Ranking antibody variants against the iron transport protein FeoA

The surface that this antibody Fv covered on FeoA, an Fe2+ transport system protein from Eubacteriales, brought together both ends of the target's chain, a loop bearing a tryptophan, neighbouring strands and a helix carrying positive charges. All structures and binding effects described here were predicted by computer, and none was measured.

Target sequence: MLLSLAPLGDVHQVKAIWAGDKVKNALEEAGITVDCELVVVLRPCEDSLIVRVKDKRIAISGALARKIIV

Starting design: VH: QVQLVQSGAEVKKPGASVKVSCKASGYTFIDYYMHWVRQAPGQGLEWMGRIDPDENDKKYAPRLQDRVTMTRDTSTSTVYMELSSLRSEDTAVYYCARSTGEYGIDYWGQGTTVTVSS VL: DVVMTQSPLSLPVTLGQPASISCKSSQSLLTRHGPTFLHWFQQRPGQSPRRLIYKVSERSSGVPDRFSGSGSGTDFTLKISRVEAEDVGVYYCMQDNPKSATFGQGTRLEIK

Predicted starting complex, target first:
């Protein structure tokens, strides 16, 4: 499923990232890679979400969340 | 309702360039990739490339990468495909098609016929 | 680059009989934990293509359950359990990944 549709609170594993190389590299530097586990902890609005990866919280835009498959 | 409306048919001479437009409506333009796919008369589908209108990121088929350029205008929700140094084998119907990575292509434009003749 | 090879290229079928179309990739489409991005399209005469199946086996909305997809790795199959007149057209497989996409050559399904 797209990360943008993932339920709050559950652990999800990243299966694929369809972002371009610049954005994909930025995600990897933040700890978001294929096979990593993340939890959607907040949806502040329709076009954003906050995920927890290990002990970090990372804001992800709605457009970017539609490029991450979990 | 999702619509992809392409520019009209074109007739070109060998060595010229063609630029085809695809105007999207009925959805959030930057949320989806846009592909270009062509089909020569009586032949199958050939993937030409894809643009991410959000990032302006582009991927081109290796056979065409030296001749194809894809651009977009987010203010008009329009994608463009330009093919240069035209040859007779570039005669085809050119389609735009939107996608997500997980679900693939879900909507196609009506097609634009490009004829390359001397 | 990934080459997709379909067989047969021409498939005459009697109404009400099953049909089977093979699609083979030059490279494995397996992913470690993710889905396989292998999709099937139908192009009726004079129309733009439409998606039938995505991710090997998932039917698109509005596609009859007589269409099914299967396969893994390099070998994939589209089946029609009972061919109907409206099934006439050309069928394409497509592999898709973050860097590129490729189509099979197409299989023309005809009623004999």
């Amino acid at each position: 499923m797209l990360l943008s549709l993932a339920p709050l609170g559950d652990v999800h594993q990243v299966k694929a990232i369809w972002a371009g190389d610049k954005v994909k590299n930025a995600l990897e530097e933040a700890g978001i890679t294929v096979d990593c586990e993340l939890v959607v902890v907040l949806r502040p609005c329709e076009d954003s979400l906050i995920v927890r990866v290990k002990d970090k919280r990372i804001a992800i835009s709605g457009a970017l969340a539609r490029k991450i498959i979990v | 309702q999702v619509q992809l409306v392409q520019s009209g048919a074109e007739v070109k001479k060998p060595g010229a360039s063609v630029k085809v437009s695809c105007k999207a409506s009925g959805y959030t333009f930057i949320d989806y990739y846009m592909h270009w796919v062509r089909q020569a008369p009586g032949q199958g589908l050939e993937w030409m490339g894809r643009i991410d209108p959000d990032e302006n990121d582009k991927k081109y088929a290796p056979r065409l990468q030296d001749r194809v350029t894809m651009t977009r205008d987010t203010s008009t929700s329009t994608v463009y495909m330009e093919l240069s140094s035209l040859r007779s084998e570039d005669t085809a119907v050119y389609y735009c098609a939107r996608s997500t990575g997980e679900y693939g292509i879900d909507y196609w434009g009506q097609g634009t016929t490009v004829t390359v003749s001397s | 680059d990934v080459v997709m090879t379909q067989s047969p290229l021409s498939l005459p079928v009697t109404l009400g009989q099953p049909a089977s179309i093979s699609c083979k990739s030059s490279q494995s489409l397996l992913t470690r934990h993710g889905p396989t991005f292998l999709h099937w399209f139908q192009q009726r005469p004079g129309q733009s293509p439409r998606r039938l199946i995505y991710k090997v086996s998932e039917r698109s909305s509005g596609v009859p359950d007589r269409f099914s997809g299967s396969g893994s790795g390099t070998d994939f199959t589209l089946k029609i359990s009972r061919v109907e007149a409206e099934d006439v057209g050309v069928y394409y497989c497509m592999q898709d990944n973050p860097k590129s996409a490729t189509f099979g050559q197409g299989t023309r399904l005809e009623i004999k």

Binder residues carry the prefix H: for the heavy chain or L: for the light chain, and residues without a prefix belong to FeoA. Numbering is sequential along each chain and follows no antibody scheme.

In the starting model, H:Tyr33, H:Arg50, L:Phe37, L:Asp96 and L:Pro98 gathered around the target's Trp18. The acidic residues H:Asp52, H:Asp54 and H:Glu55 of the CDR-H2 loop paired with Lys67, while CDR-H3 lay against the target's chain ends. Each variant was made from the template, meaning the best design so far, and compared with it.

1. Aspartate in place of H:Glu55 was predicted to be harmful. From CDR-H2, the glutamate had formed a salt bridge with Lys67, hydrogen-bonded to the backbone of Gly20 and rested against Ala19 and Val23. The variant could not be placed reliably on the target, and the template stayed as it was. Aspartate keeps the charge but is shorter by a methylene group, which suggested that reach mattered here.

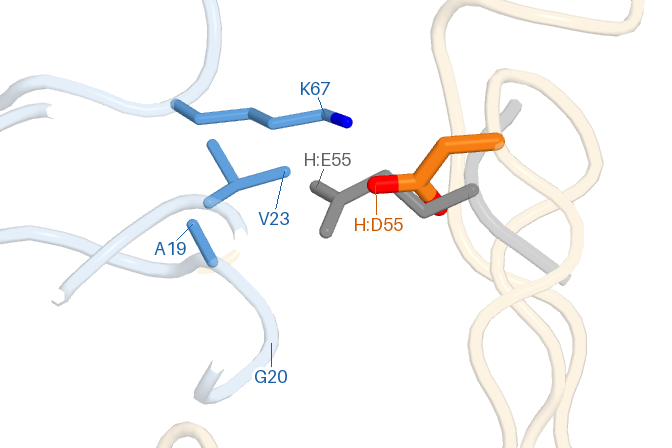
Aspartate in place of H:Glu55, with the old side chain in gray, the new one in orange and the target's Ala19, Gly20, Val23 and Lys67 in blue. The close-ups each come from a single predicted structure, whose polar contacts are dashed; the description keeps to bonds found in a majority of the models.

2. With isoleucine in place of H:Glu102, the modelled interface deteriorated sharply. This CDR-H3 glutamate had hydrogen-bonded to the backbone of Met1 and Leu2 and packed against Met1 and Ile69. No dependable binding arrangement emerged for the variant. An isoleucine side chain cannot form hydrogen bonds, so the mutation probably removed a polar anchor at the target's amino terminus.

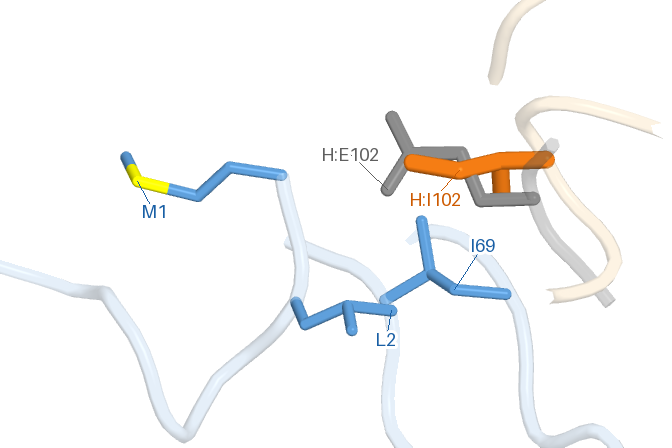
Isoleucine in place of H:Glu102, beside the target's Met1, Leu2 and Ile69.

3. Arginine in place of H:Glu55 came out far behind in the prediction. The position of the bound antibody became uncertain, so no new contacts could be assigned. A likely cause was charge reversal, since a long, positive side chain now stood where glutamate had paired with the positive Lys67.

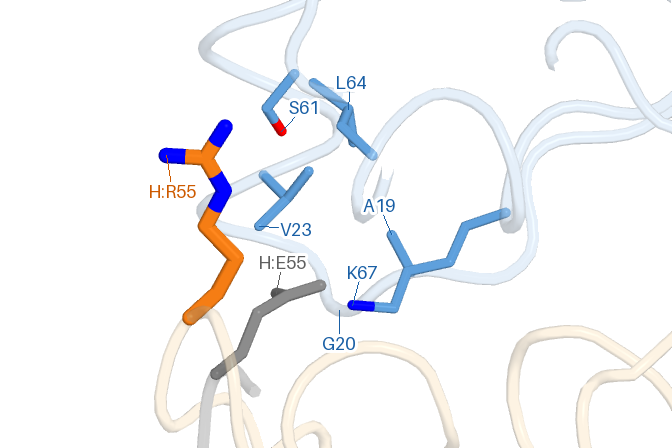
Arginine in place of H:Glu55, with target residues including Gly20, Val23, Leu64 and Lys67.

4. Leucine in place of H:Glu55 was predicted to be very harmful, and it yielded no trustworthy model of the complex. Leucine might have suited the nonpolar Ala19 and Val23, but it could supply neither the salt bridge to Lys67 nor a side-chain hydrogen bond to Gly20. Hydrophobic character alone appeared insufficient.

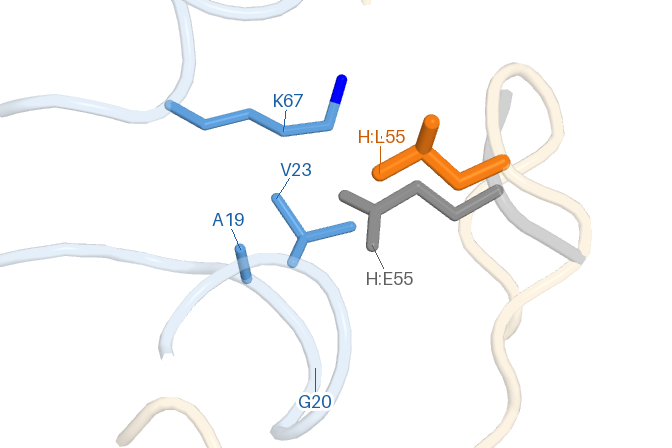
Leucine in place of H:Glu55, near the target's Ala19, Gly20, Val23 and Lys67.

5. Proline in place of L:Arg32 was predicted to be harmless, though it brought no gain. The arginine, in CDR-L1, had made a salt bridge with Asp35, whereas proline kept no consistent contact with FeoA. That bridge apparently contributed little, as often happens when water competes well for both charges. The template kept its arginine.

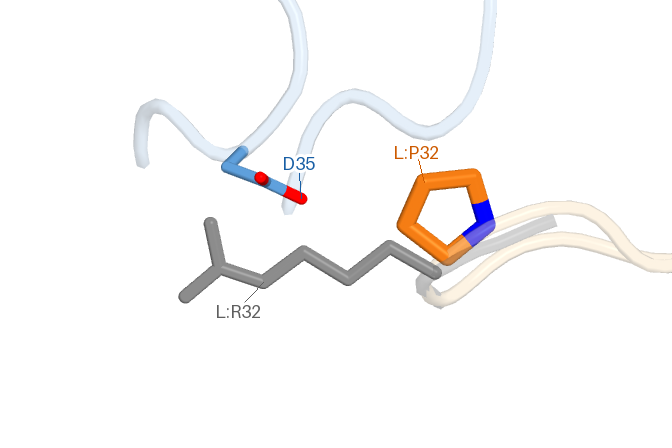
Proline in place of L:Arg32, shown with the target's Asp35.

6. With phenylalanine in place of H:Asp31, the modelled interface improved. The aspartate, in CDR-H1, had leaned on Arg66 and formed a salt bridge with it. Phenylalanine spread across Glu46, Gly62, Ala63 and Arg66, and its backbone hydrogen-bonded to Arg66. Nearby, H:Tyr32 gained packing and a hydrogen bond with Arg66, and H:Asp54 settled against Ala63, although H:Asp57 lost touch with Gly20. Broader coverage of the helix seemed to outweigh the lost charge pair. This variant became the template.

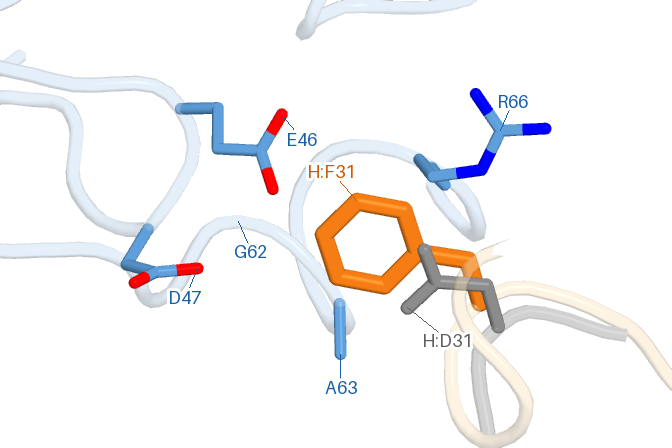
Phenylalanine in place of H:Asp31, with the target's Glu46, Asp47, Gly62, Ala63 and Arg66.

7. Serine in place of L:Asn97 came out about level in the prediction. At this CDR-L3 position, both the old and the new residue only grazed Trp18. Exchanging one small polar side chain for another at the margin of the contact seemed to change little, and the mutation was not carried forward.

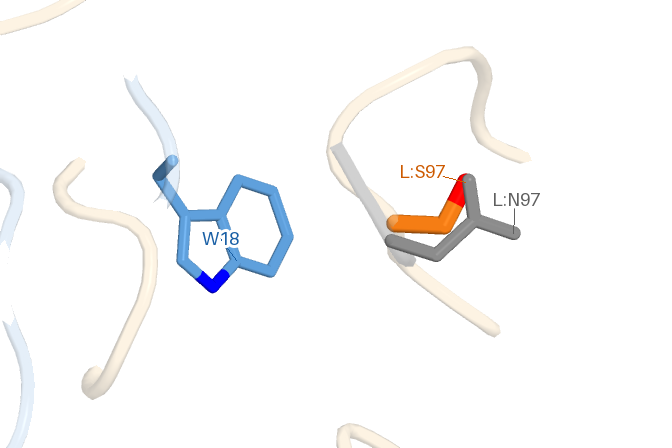
Serine in place of L:Asn97, next to the target's Trp18.

8. Leucine in place of L:Asn97 came out behind in the prediction. Like asparagine, it hardly reached Trp18, so the contacts did not explain the result. Given that serine was tolerated, the loop may have preferred a small polar residue to a bulkier hydrophobic one.

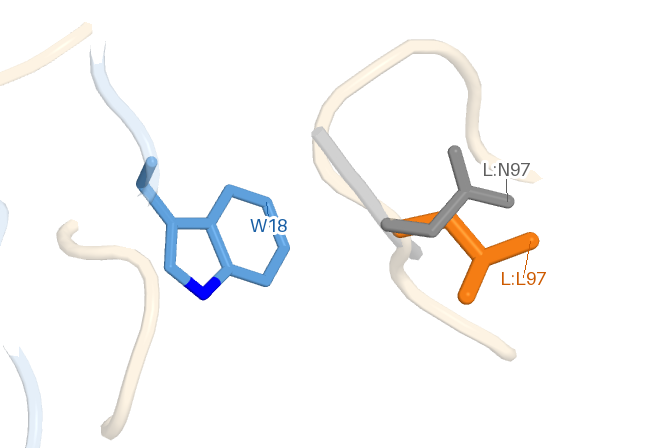
Leucine in place of L:Asn97, shown with the target's Trp18.

9. Putting leucine in place of H:Asp54 made the modelled interface deteriorate severely. In the template, this CDR-H2 aspartate touched Ala63 and formed a salt bridge with Lys67. With leucine, the antibody found no well-defined position on FeoA. The loss of charge probably disrupted the acidic cluster around Lys67, even though H:Asp52 and H:Glu55 remained.

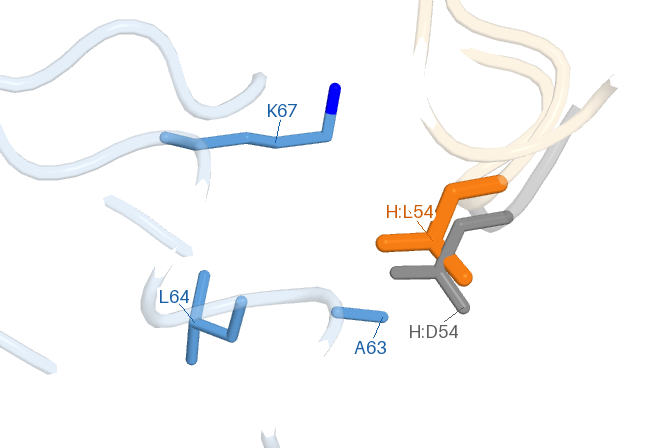
Leucine in place of H:Asp54, beside the target's Ala63, Leu64 and Lys67.

10. Histidine in place of H:Glu55 was predicted to be strongly harmful. The template's glutamate still engaged Lys67, Val23 and the Gly20 backbone, while the histidine model was too uncertain to read. Histidine can form hydrogen bonds but offers no negative charge. Together with the aspartate, arginine and leucine variants, this pointed to a need for both charge and length, with loss of the negative charge costing more.

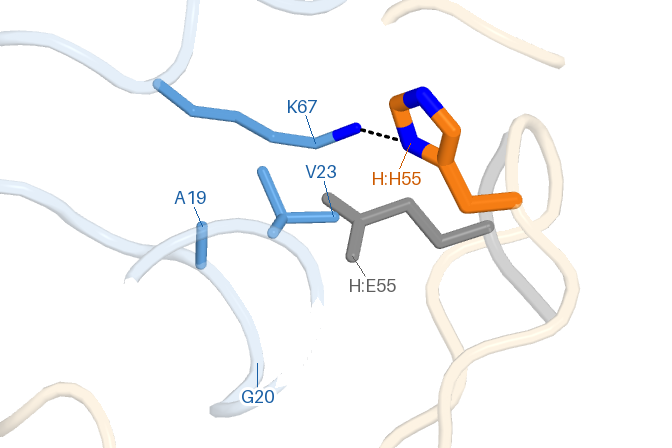
Histidine in place of H:Glu55, with the target's Ala19, Gly20, Val23 and Lys67.

11. Asparagine in place of L:His33 left the modelled interface about as good as before. In this template, the CDR-L1 histidine merely brushed Gln13, Lys15 and Asp35, and asparagine made similarly faint contact with Lys15 and Asp35. There was apparently little to lose or gain from the exchange, and histidine stayed.

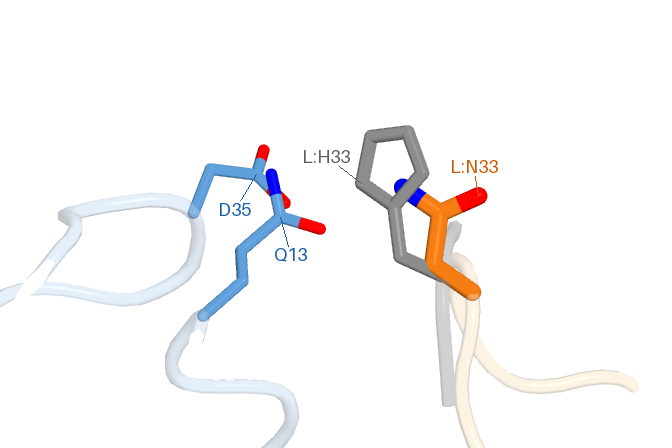
Asparagine in place of L:His33, near the target's Gln13 and Asp35.

12. Glutamine in place of H:Gly101 came out far behind in the prediction. The glycine, in CDR-H3, had been in only glancing contact with Trp18 and Ile69, and the variant gave no reliable bound structure. A long, flexible, polar side chain may have been a poor match for these largely nonpolar neighbours.

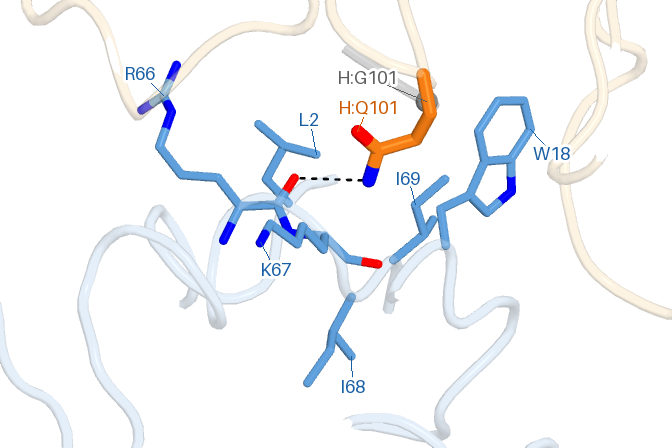
Glutamine in place of H:Gly101, among target residues including Trp18, Arg66, Lys67 and Ile69.

13. Aspartate in place of H:Gly101 was predicted to be highly harmful. Its contacts could not be established with confidence. A carboxylate beside Trp18 and Ile69 would probably have had to shed water without finding a good partner, a cost that glycine did not pay.

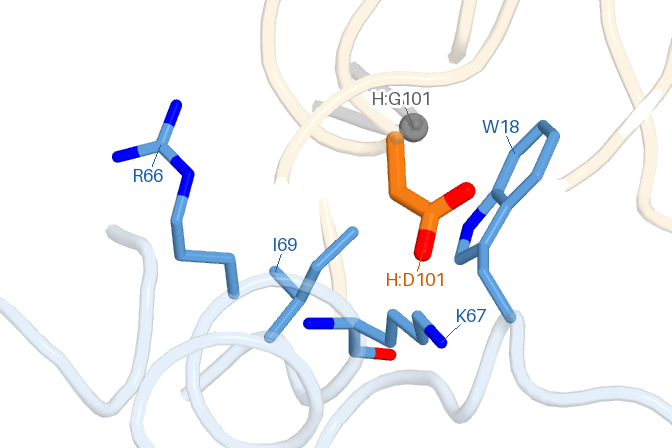
Aspartate in place of H:Gly101, laid onto the template's pose with the target's Trp18, Arg66, Lys67 and Ile69.

14. With arginine in place of H:Gly101, the modelled interface deteriorated greatly, and no convincing placement on the target emerged. Arginine brought bulk and charge to a spot where glycine had just skimmed Trp18 and Ile69. Because neutral, negative and positive polar side chains had all fared badly, the trouble seemed to lie in polarity or shape more than in the sign of the charge.

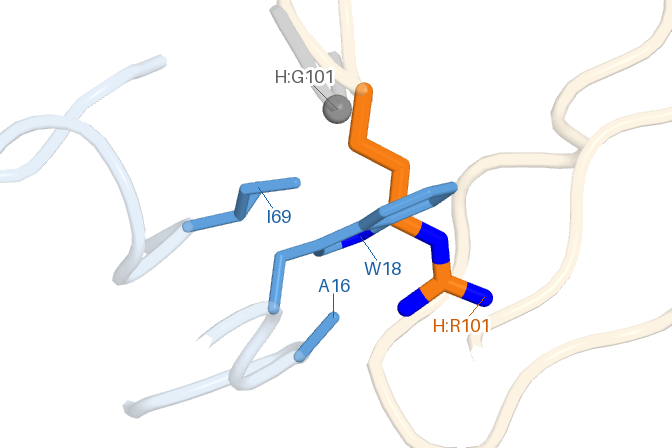
Arginine in place of H:Gly101, laid onto the template's pose with the target's Ala16, Trp18 and Ile69.

15. Leucine in place of L:Pro35 was predicted to be helpful. Both residues packed against Lys15 from CDR-L1, but in the variant L:His33 also settled onto Lys15, while L:Phe37 lost its contact with Ala16. Leucine may have fitted the lysine's hydrocarbon stem better, or removing proline may have let the loop adjust. The contacts did not distinguish these explanations. The variant became the template, carrying H:Phe31 with it.

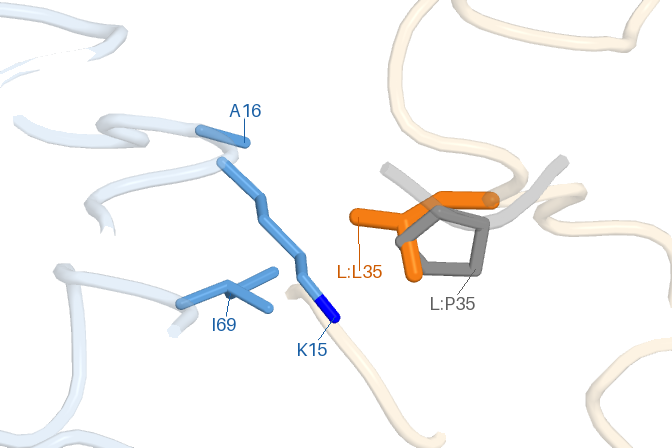
Leucine in place of L:Pro35, beside the target's Lys15, Ala16 and Ile69.

16. Valine in place of L:Pro98 came out a long way behind in the prediction. Valine lay against Trp18 as proline had, so the contacts alone did not account for the drop. Proline's ring may have held CDR-L3 in a useful shape or met the flat face of the tryptophan more snugly than a branched side chain could. The template kept its proline.

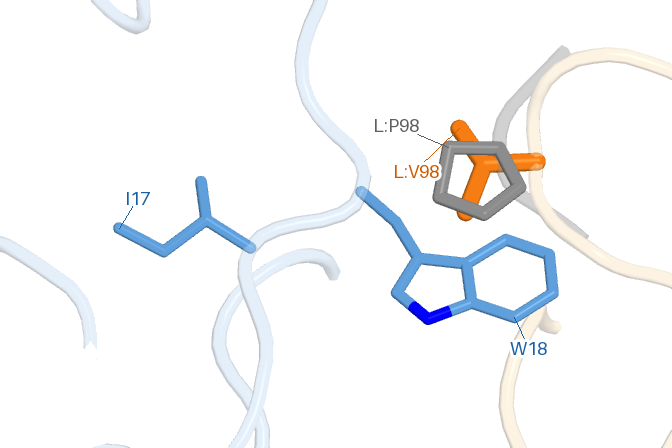
Valine in place of L:Pro98, with the target's Ile17 and Trp18.

17. Proline in place of H:Gly101 came out far ahead in the prediction. Where glycine had scarcely reached Trp18 and Ile69, proline packed against both. H:Tyr33 also gained contact with Lys67, although H:Glu102 lost its hydrogen bond to the Leu2 backbone. The compact, nonpolar ring probably filled a space that had not suited glutamine, aspartate or arginine, and it may also have stiffened CDR-H3. The mutation was kept.

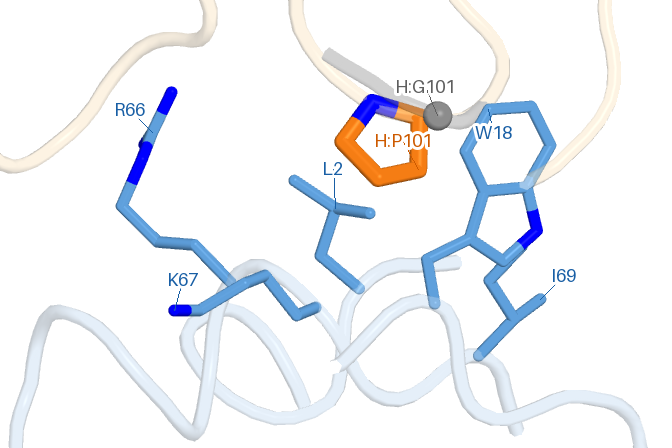
Proline in place of H:Gly101, among the target's Leu2, Trp18, Arg66, Lys67 and Ile69.

The best design overall combined phenylalanine in place of H:Asp31, leucine in place of L:Pro35 and proline in place of H:Gly101. It came out far ahead of the starting design in the prediction, and its interface was modelled with confidence.

Final design: VH: QVQLVQSGAEVKKPGASVKVSCKASGYTFIFYYMHWVRQAPGQGLEWMGRIDPDENDKKYAPRLQDRVTMTRDTSTSTVYMELSSLRSEDTAVYYCARSTPEYGIDYWGQGTTVTVSS VL: DVVMTQSPLSLPVTLGQPASISCKSSQSLLTRHGLTFLHWFQQRPGQSPRRLIYKVSERSSGVPDRFSGSGSGTDFTLKISRVEAEDVGVYYCMQDNPKSATFGQGTRLEIK

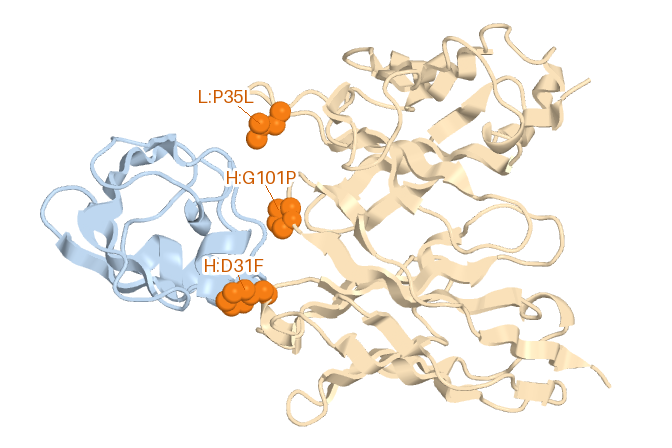
The whole final complex, with FeoA in pale blue, the binder in pale orange and the side chains that differ from the start as orange spheres.

Against this face of FeoA, the predictions favored close, largely nonpolar packing around Trp18 and Ile69, with compact rings at H:Pro101 and L:Pro98. H:Tyr33, L:Phe37 and L:Asp96 also lined the tryptophan, though no variant tested them. To either side, the models preferred the aromatic H:Phe31 over the helix at Gly62, Ala63 and Arg66, and the aliphatic L:Leu35 against Lys15.

The predictions also favored acids in specific places. Lys67 was met by H:Asp54, H:Glu55 and the untested H:Asp52, and H:Glu55 appeared to need its full length as well as its charge. H:Glu102 held the target's amino terminus. Other polar positions were more forgiving: L:Arg32 could give up its salt bridge, and L:His33 and L:Asn97 each tolerated a small polar replacement.

The changes to avoid, according to these models, were shortening H:Glu55, removing or reversing the negative charges facing Lys67, and putting hydrophobic residues in place of H:Glu102 or L:Asn97. Beside Trp18, the predictions argued against valine in place of L:Pro98 and against polar or charged side chains at the position filled by H:Pro101.